# Side-chain replacements in a minibinder for a SiaC family protein

The target is a bacterial SiaC family regulatory phosphoprotein domain-containing protein.

Target sequence: METIIREDTPKTPFVRLDGEKGFVEIKGRSIPENSVDFYKPLIDWIDQYAKSPQENTVINIQLEYFNTSSSKCILDIFKKLELLHKKGHKVQVNWYYEEDDEDMFEAGEDYQSIINLPFKMIEMEE

Starting binder: QQQHHHQQQSFEKFKALRKKIKKIFKKGEKDKYPELLEEVENADFDDDDDAEFFRYLLKKIIEKRMKQQ

Backbone model:
């Protein structure tokens, strides 16, 4: 699969989708006008990747902020990776948060409590 | 955030309910679990789209904590 990179904007995150390494990265701010349209190519990519996944898959979420519609799309991404994990492929979620961002930390804990995937809660240093 | 004023009101209510859930499970008050599920189901959020999603999240959090006990 080709590596896909989408550059960040003030309202949409940077995205890296690397099928050879089994690596997904979403970084920045996620307040798209249409979250479904923004995340659909990412979700479609994951569906294709899941047909021949790597032994290990890592997803890094490093968001400064995201809206509720993005939160729904991120949950869908995690659910698809959970299916991969249930089939025996290793999946690791790295959830980044800033030291003073209680809302981002709590959001990571919410996903961790709902999704049966290994979560690593990673505090970013200044 | 300031750009999400309407979502902010629903998000604050979601956070308050999440805090209540965590408190009840921390105390181990198992007799309150069905009432907690009813409270989440009947919670009044200002935004219908957010309401459905926030109720879903809260119910899943409760269900997972119940399964892990």
């Amino acid at each position: 699969m080709e590596t896909i990179i989408r550059e960040d904007t003030p309202k949409t995150p940077f995205v890296r989708l690397d099928g050879e390494k089994g690596f997904v990265e979403i970084k920045g701010r996620s307040i798209p006008e249409n979250s479904v349209d923004f995340y659909k190519p990412l979700i479609d990519w994951i569906d294709q990747y899941a047909k021949s996944p790597q032994e290990n898959t890592v997803i890094n979420i490093q968001l400064e902020y995201f809206n509720t519609s993005s939160s729904k799309c991120i949950l869908d991404i995690f659910k698809k990776l959970e299916l991969l994990h249930k089939k025996g492929h290793k999946v690791q979620v790295n959830w980044y948060y800033e030291e003073d961002d209680e809302d981002m930390f709590e959001a990571g804990e919410d996903y961790q409590s709902i999704i049966n995937l290994p979560f690593k809660m990673i505090e970013m240093e200044e | 955030q300031q750009q999400h004023h309407h979502q902010q009101q629903s998000f604050e209510k979601f956070k308050a309910l999440r805090k209540k859930i965590k408190k009840i499970f921390k105390k181990g008050e198992k007799d309150k679990y069905p009432e907690l599920l009813e409270e989440v189901e009947n919670a009044d959020f200002d935004d219908d789209d957010d309401a459905e999603f926030f109720r879903y999240l809260l119910k899943k959090i409760i269900e997972k904590r119940m399964k892990q006990q």

Every structure and binding effect described here is a computational prediction, not a measurement.

## K15Y

Binder K15, in helix 1, forms a salt bridge with target D103. Compared with the best design so far, initially the starting binder, does K15Y leave binding unchanged?

Prediction: No, binding drops sharply, and the mutant finds no reliable pose. Tyrosine lacks the positive charge that probably anchors this helix.

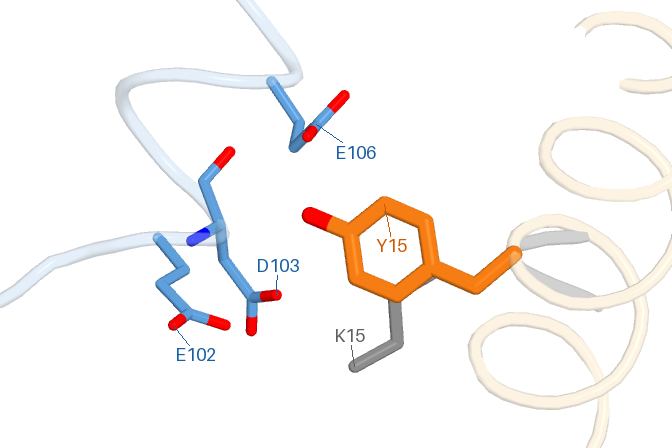
K15Y overlaid on the earlier pose near E102, D103 and E106, with the old side chain gray, the new one orange and target residues blue. In every panel, a dashed line is a polar contact in that particular model; some don't hold up in repeat predictions, and the text doesn't count them.

## H4F

Binder H4, in helix 1, makes no steady target contact. Would H4F be a step backward?

Prediction: No, more like standing still. Phenylalanine finds no lasting partner either, and H4 stays.

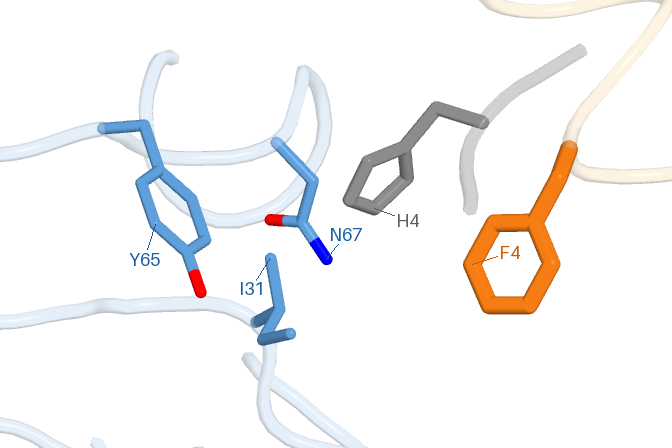
H4F near target I31, Y65 and N67.

## F53Y

Binder F53, in helix 3, rests against target T68, S71 and K72. Should I expect F53Y to leave binding intact, or change it?

Prediction: Change it, for the better. The ring keeps its neighbors and adds hydrogen bonds to target S71, including its backbone. These likely outweigh binder D49's lost hydrogen bond to target K72. F53Y is carried forward.

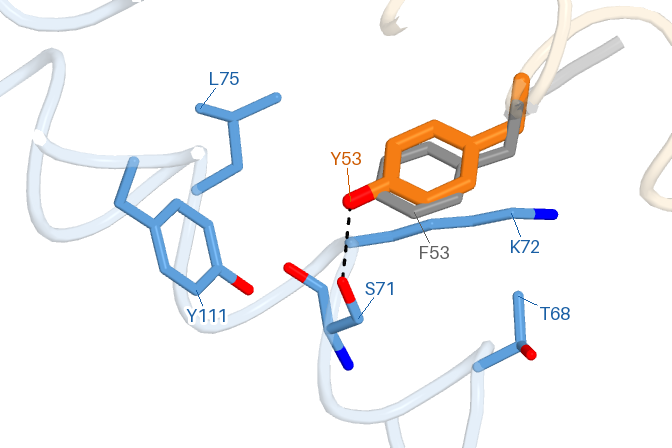
F53Y among target T68, S71, K72, L75 and Y111.

## D50F

Binder D50, in helix 3, touches target T68 and pairs with K72. Is D50F a gain, a loss or neutral for binding?

Prediction: Neutral. The ring lies against target T68, S69 and K72, perhaps making up for the lost salt bridge. D50 stays.

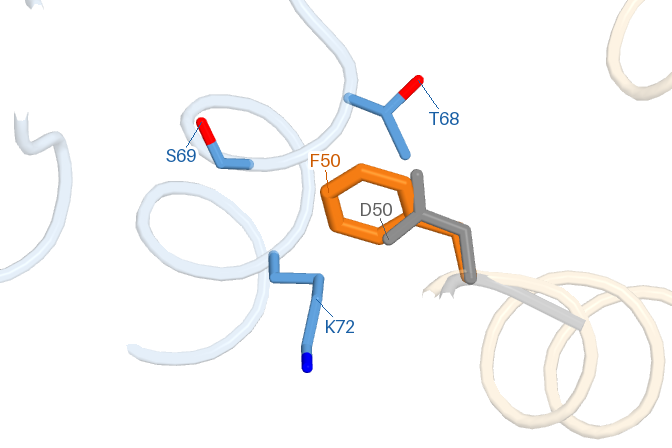
D50F beside target T68, S69 and K72.

## K15E + D49E + L57Q

Binder K15 pairs with target D103, D49 grazes target K72, and L57 contacts target I114. Do these replacements leave binding unchanged?

Prediction: No, binding falls steeply, with no dependable pose. Like charges facing each other at position 15 and a polar group at 57 are both plausible causes.

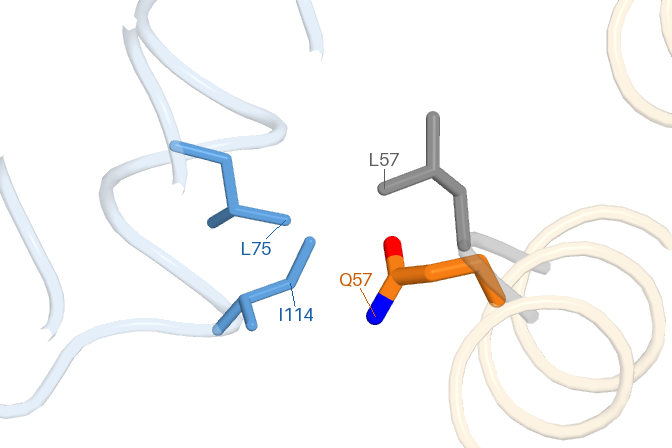
L57Q near target L75 and I114.

## R18L + F54H + I61V

Binder R18 forms salt bridges with target E106 and D110. In helix 3, F54 meets target T68, while I61 brushes target D110 and S113. Would this mutant be a step backward?

Prediction: Yes, a long one, leaving its placement uncertain. Leucine cannot pair with acids, though the other replacements may share the blame.

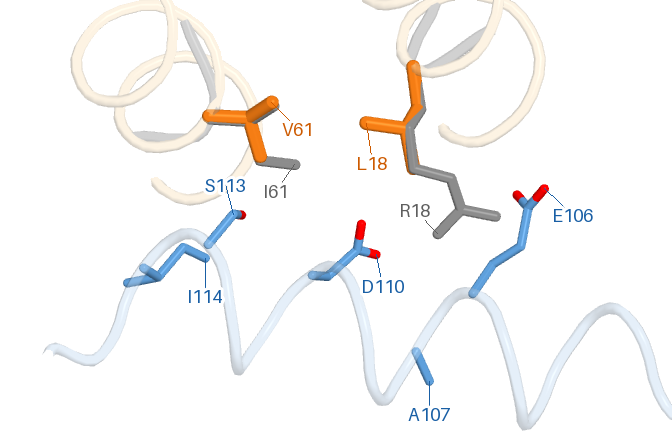
R18L and I61V overlaid on the earlier pose near target E106, D110, S113 and I114.

## Y53F + L57M + K60M

Binder Y53 hydrogen-bonds to target S71, while L57 and K60 lean on target I114. Should I expect these replacements to preserve binding or change it?

Prediction: Change it, for the better. F53 gives up the hydrogen bonds but reaches target L75, as does binder Y56. M57 touches target Y111 and I114, and M60 stays on I114. Flexible, nonpolar methionines plausibly suit this hydrophobic patch, but no replacement earns individual credit. This becomes the best design so far.

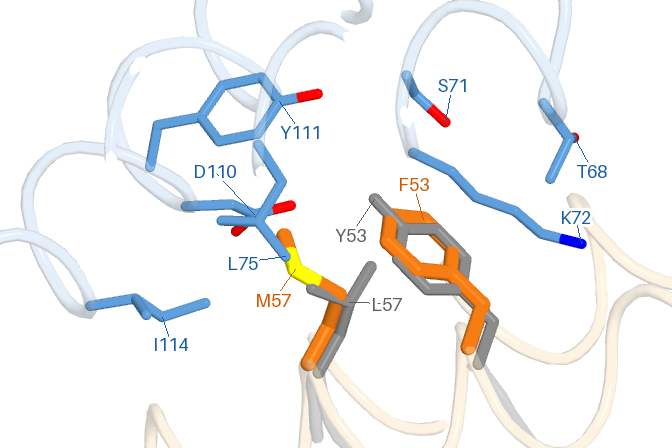
Y53F and L57M near target S71, L75, Y111 and I114.

## K22V

Binder K22, in helix 1, pairs with target E109. Is K22V a gain, a loss or neutral?

Prediction: A loss of binding. Valine makes no steady contact and the binder shifts. Its R18 picks up target E109, but its M57 leaves target Y111. The lysine's charge probably helps hold the alignment.

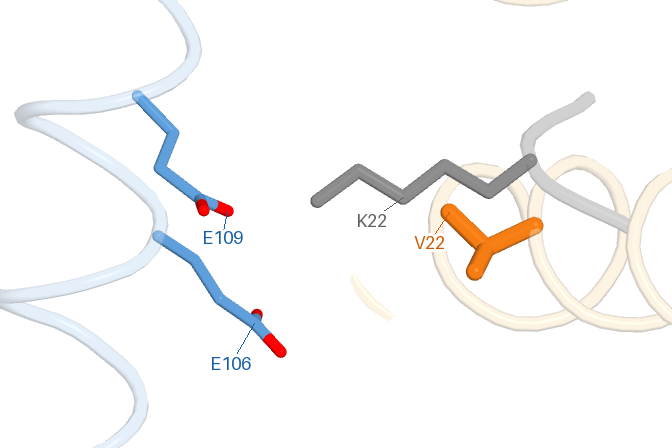
K22V near target E106 and E109.

## F14M + F53Q + M57N

Binder F14 skims target D110, F53 sits among target T68, S71, K72 and L75, and M57 covers target Y111 and I114. Does this mutant leave binding unchanged?

Prediction: No, binding declines greatly, and no convincing complex emerges. Polar amides at 53 and 57 may be poor substitutes for hydrophobic packing.

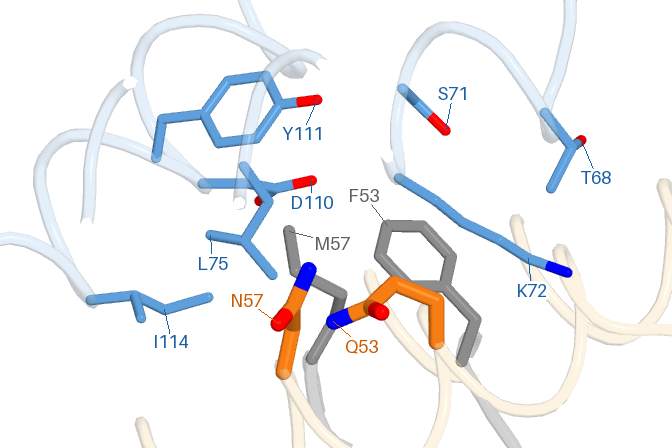
F53Q and M57N overlaid on the earlier pose near target K72, L75, Y111 and I114.

## K22R + F53L + Y56K

Binder K22 pairs with target E109, F53 lies by target K72 and L75, and Y56 touches L75 and hydrogen-bonds to target K79. Would these replacements be a step backward?

Prediction: Yes, binding worsens greatly, with no trustworthy pose. Arginine preserves the charge at 22, so suspicion falls more on the two lost rings and on a lysine facing target K79.

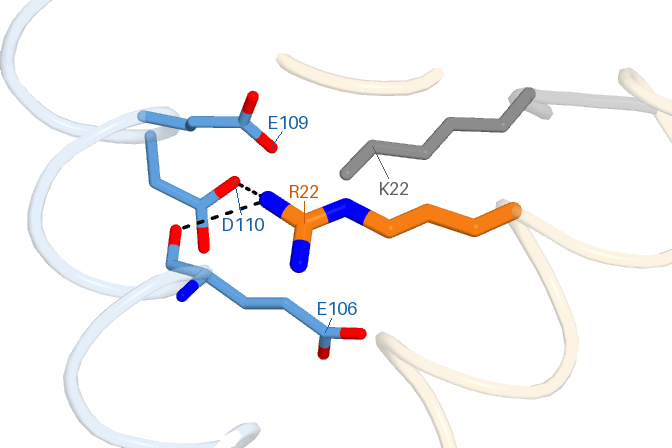
K22R near target E106, E109 and D110.

## F14R

Binder F14, in helix 1, only lightly contacts target D110. Should I expect F14R to leave binding intact, or change it?

Prediction: Change it, much for the worse, with no reliable pose. So faint a contact does not explain this; F14 may instead support the binder's own fold.

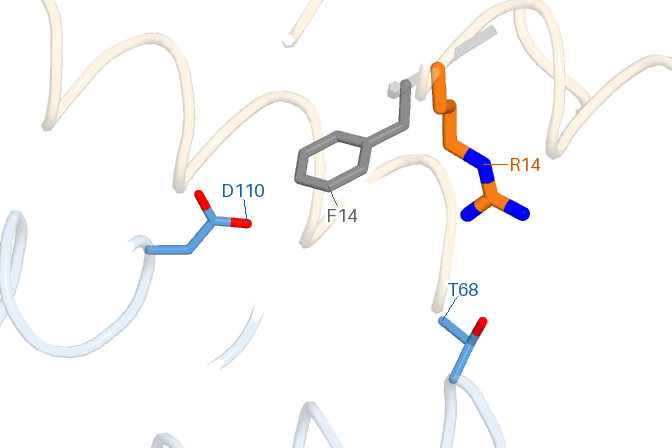
F14R overlaid on the earlier pose near target T68 and D110.

## Q2K + F53N + M60F

Binder Q2 touches target F66 and shares a backbone hydrogen bond with it. Binder F53 lies against target T68, S71, K72 and L75, and M60 against target I114. Is this mutant a gain, a loss or neutral?

Prediction: A large loss of binding, with the pose unresolved. Removing the ring at 53 is again a possible cause, though it is not tested alone.

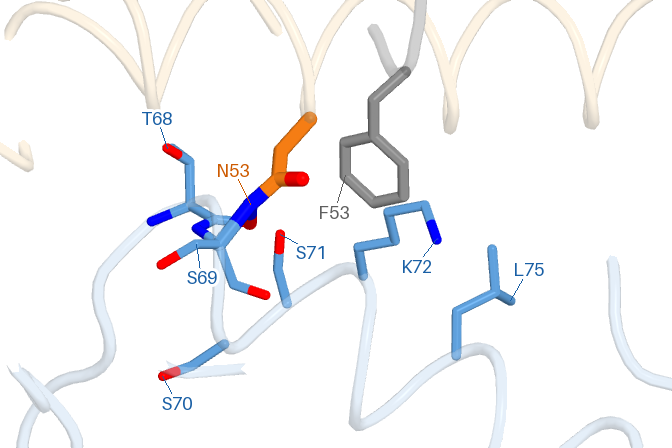
F53N near target T68, S71, K72 and L75.

## F11W + K15D + Y56H

Binder F11 and K15 both meet target D103, and Y56 contacts target L75 and K79. Do these replacements leave binding unchanged?

Prediction: No, binding drops heavily, and the binder cannot be placed with confidence. Aspartate at 15 should repel target D103; the effects of the ring swaps cannot be separated from it.

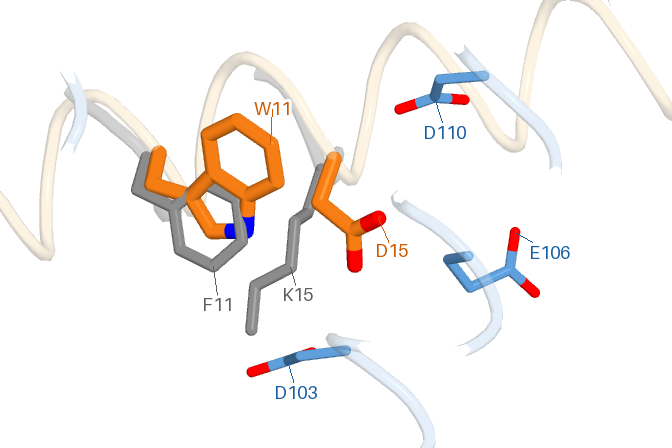
F11W and K15D overlaid on the earlier pose near target D103, E106 and D110.

## R18S

Binder R18 pairs with target E106 and D110. Would R18S be a step backward?

Prediction: Yes, binding worsens greatly. Serine hydrogen-bonds to target D110, and in a shifted pose binder K22 pairs with that same acid. Neither seems to replace arginine's long, charged reach to both carboxylates.

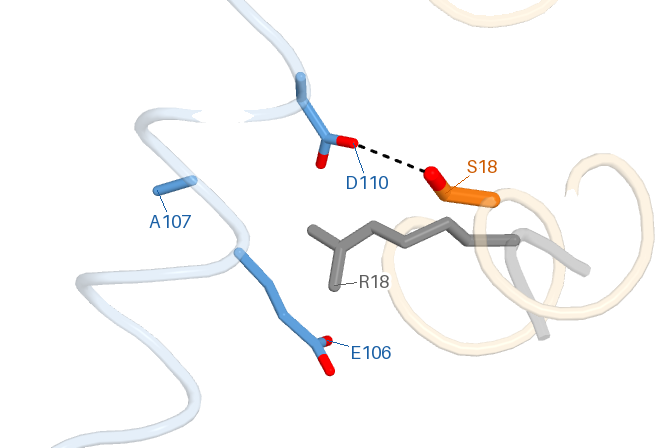
R18S near target E106, A107 and D110.

## H4Q + D49W + K64I

Binder H4 has no steady partner, D49 grazes target K72, and K64, in helix 3, rests on target S113 and I114. Should I expect this mutant to preserve binding or change it?

Prediction: Change it, for the worse. Q4 stays unengaged and W49 meets target T68, while I64 only brushes target S113. Shorter reach at 64 may contribute.

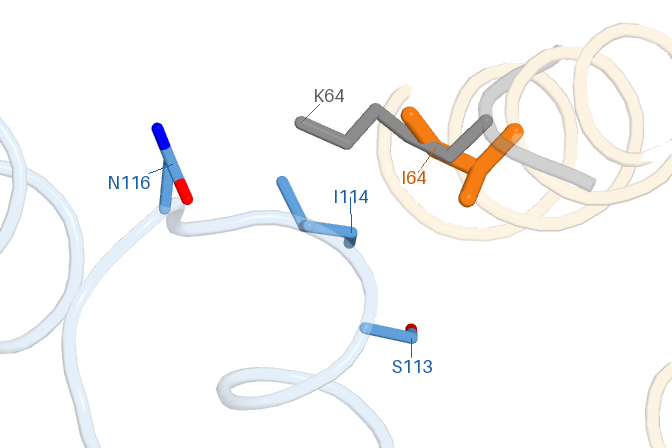
K64I near target S113, I114 and N116.

## Q1S + D46A + F54L

Binder Q1, at the chain's tip, brushes target E64, Y65, D101 and D103. Binder D46, in a loop, has no steady partner, and F54 touches target T68. Is this mutant a gain, a loss or neutral?

Prediction: A gain in binding. S1 and A46 make no lasting contact, L54 keeps target T68, and binder Y56 leaves target L75. These contacts do not explain the gain. All three replacements are carried forward.

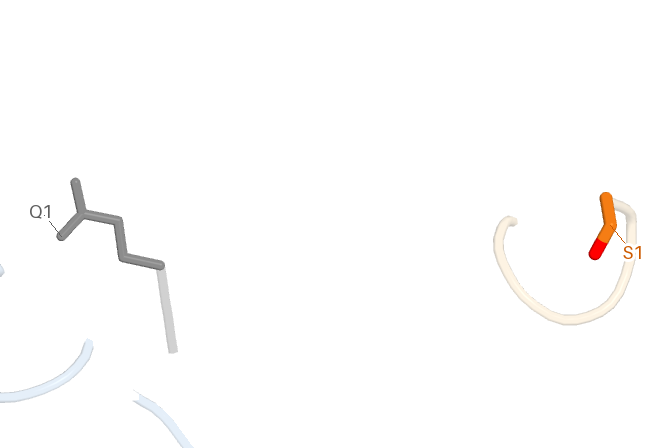
Q1S, with the old binder overlaid on the new pose and no target residue close enough to draw.

## Q7E

Binder Q7, in helix 1, has no steady target contact. Does Q7E leave binding unchanged?

Prediction: No, binding goes down. E7 also lacks a partner, and binder Y56 and K64 even add contacts. The cause is unclear, though negative charge may be unwelcome on a helix facing acids.

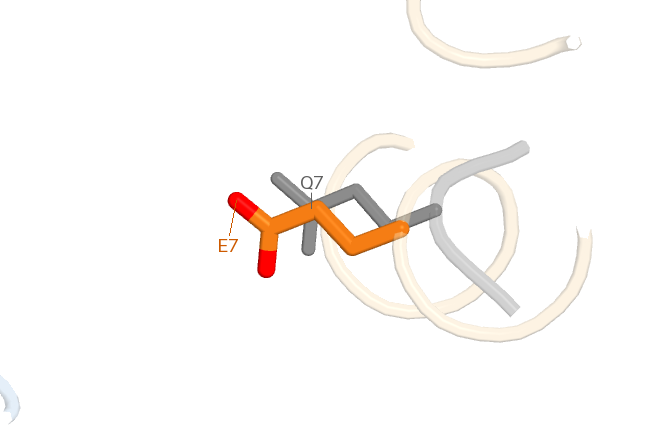
Q7E, with no target residue close enough to draw.

## K15Y + R18M + I61L

Binder K15 pairs with target D103, R18 pairs with target E106 and D110, and I61 touches target D110 and I114. Would these replacements be a step backward?

Prediction: Yes, a large one, with no credible pose. Two positive charges disappear, and K15Y was already damaging alone, so little can be inferred about I61L.

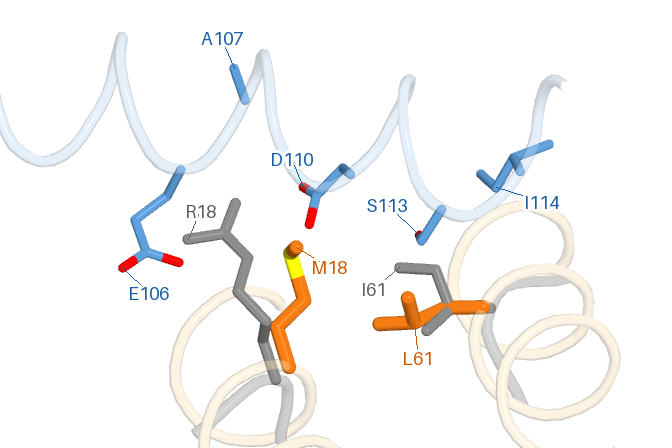
R18M and I61L overlaid on the earlier pose near target E106, D110, S113 and I114.

## K64R

Binder K64 rests on target I114. Should I expect K64R to leave binding intact, or change it?

Prediction: Leave it about intact. Arginine keeps that contact, adds a hydrogen bond to I114's backbone and pairs with target E82. Such bonds may gain little over bonds to water. K64 stays.

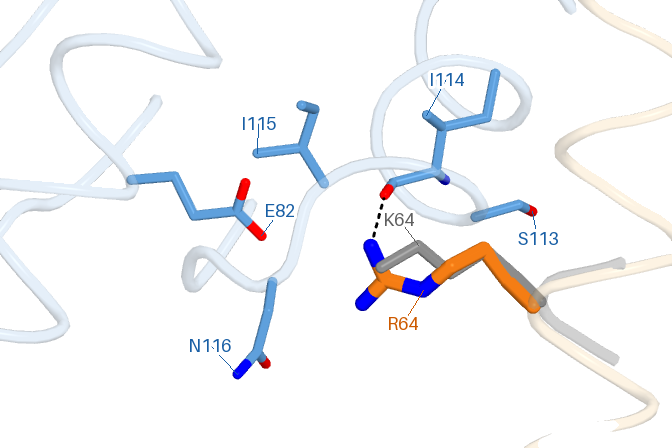
K64R near target E82, S113 and I114.

## What the predictions favor

The best design overall carries Q1S + D46A + F54L + L57M + K60M. It has a confidently modelled interface and is predicted to bind far better than the starting binder.

Final binder: SQQHHHQQQSFEKFKALRKKIKKIFKKGEKDKYPELLEEVENADFADDDDAEFLRYMLKMIIEKRMKQQ

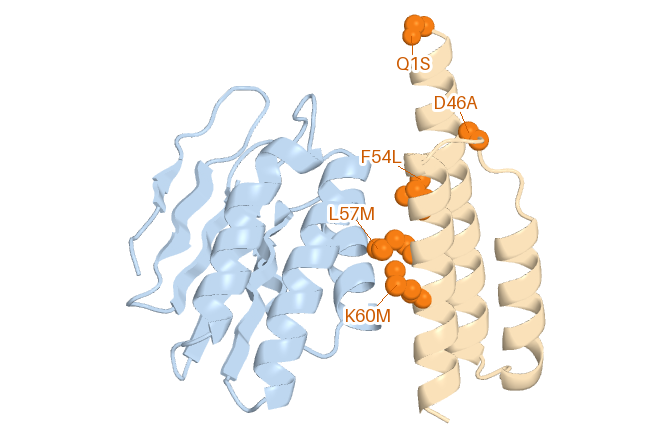
The final complex, with the target pale blue, the binder pale orange and side chains that differ from the start as orange spheres.

On binder helix 1, the predictions favor long, positive side chains: K15 facing target D103, R18 facing target E106 and D110, and K22 facing target E109. Binder F11 also rests on target D103.

On helix 3, they favor mostly nonpolar packing. Binder position 53 appears to need phenylalanine or tyrosine against target S71 and K72, although other residues were tried only in combinations. Binder M57, M60 and I61 gather around target I114, with M57 also reaching Y111. At the edges, binder D50 and L54 meet target T68, Y56 hydrogen-bonds to target K79, and position 64 accepts lysine or arginine.

The predictions argue against removing helix 1's interface charges, adding acids to that helix, or placing arginine at 14, and more tentatively against polar amides at 53 and 57.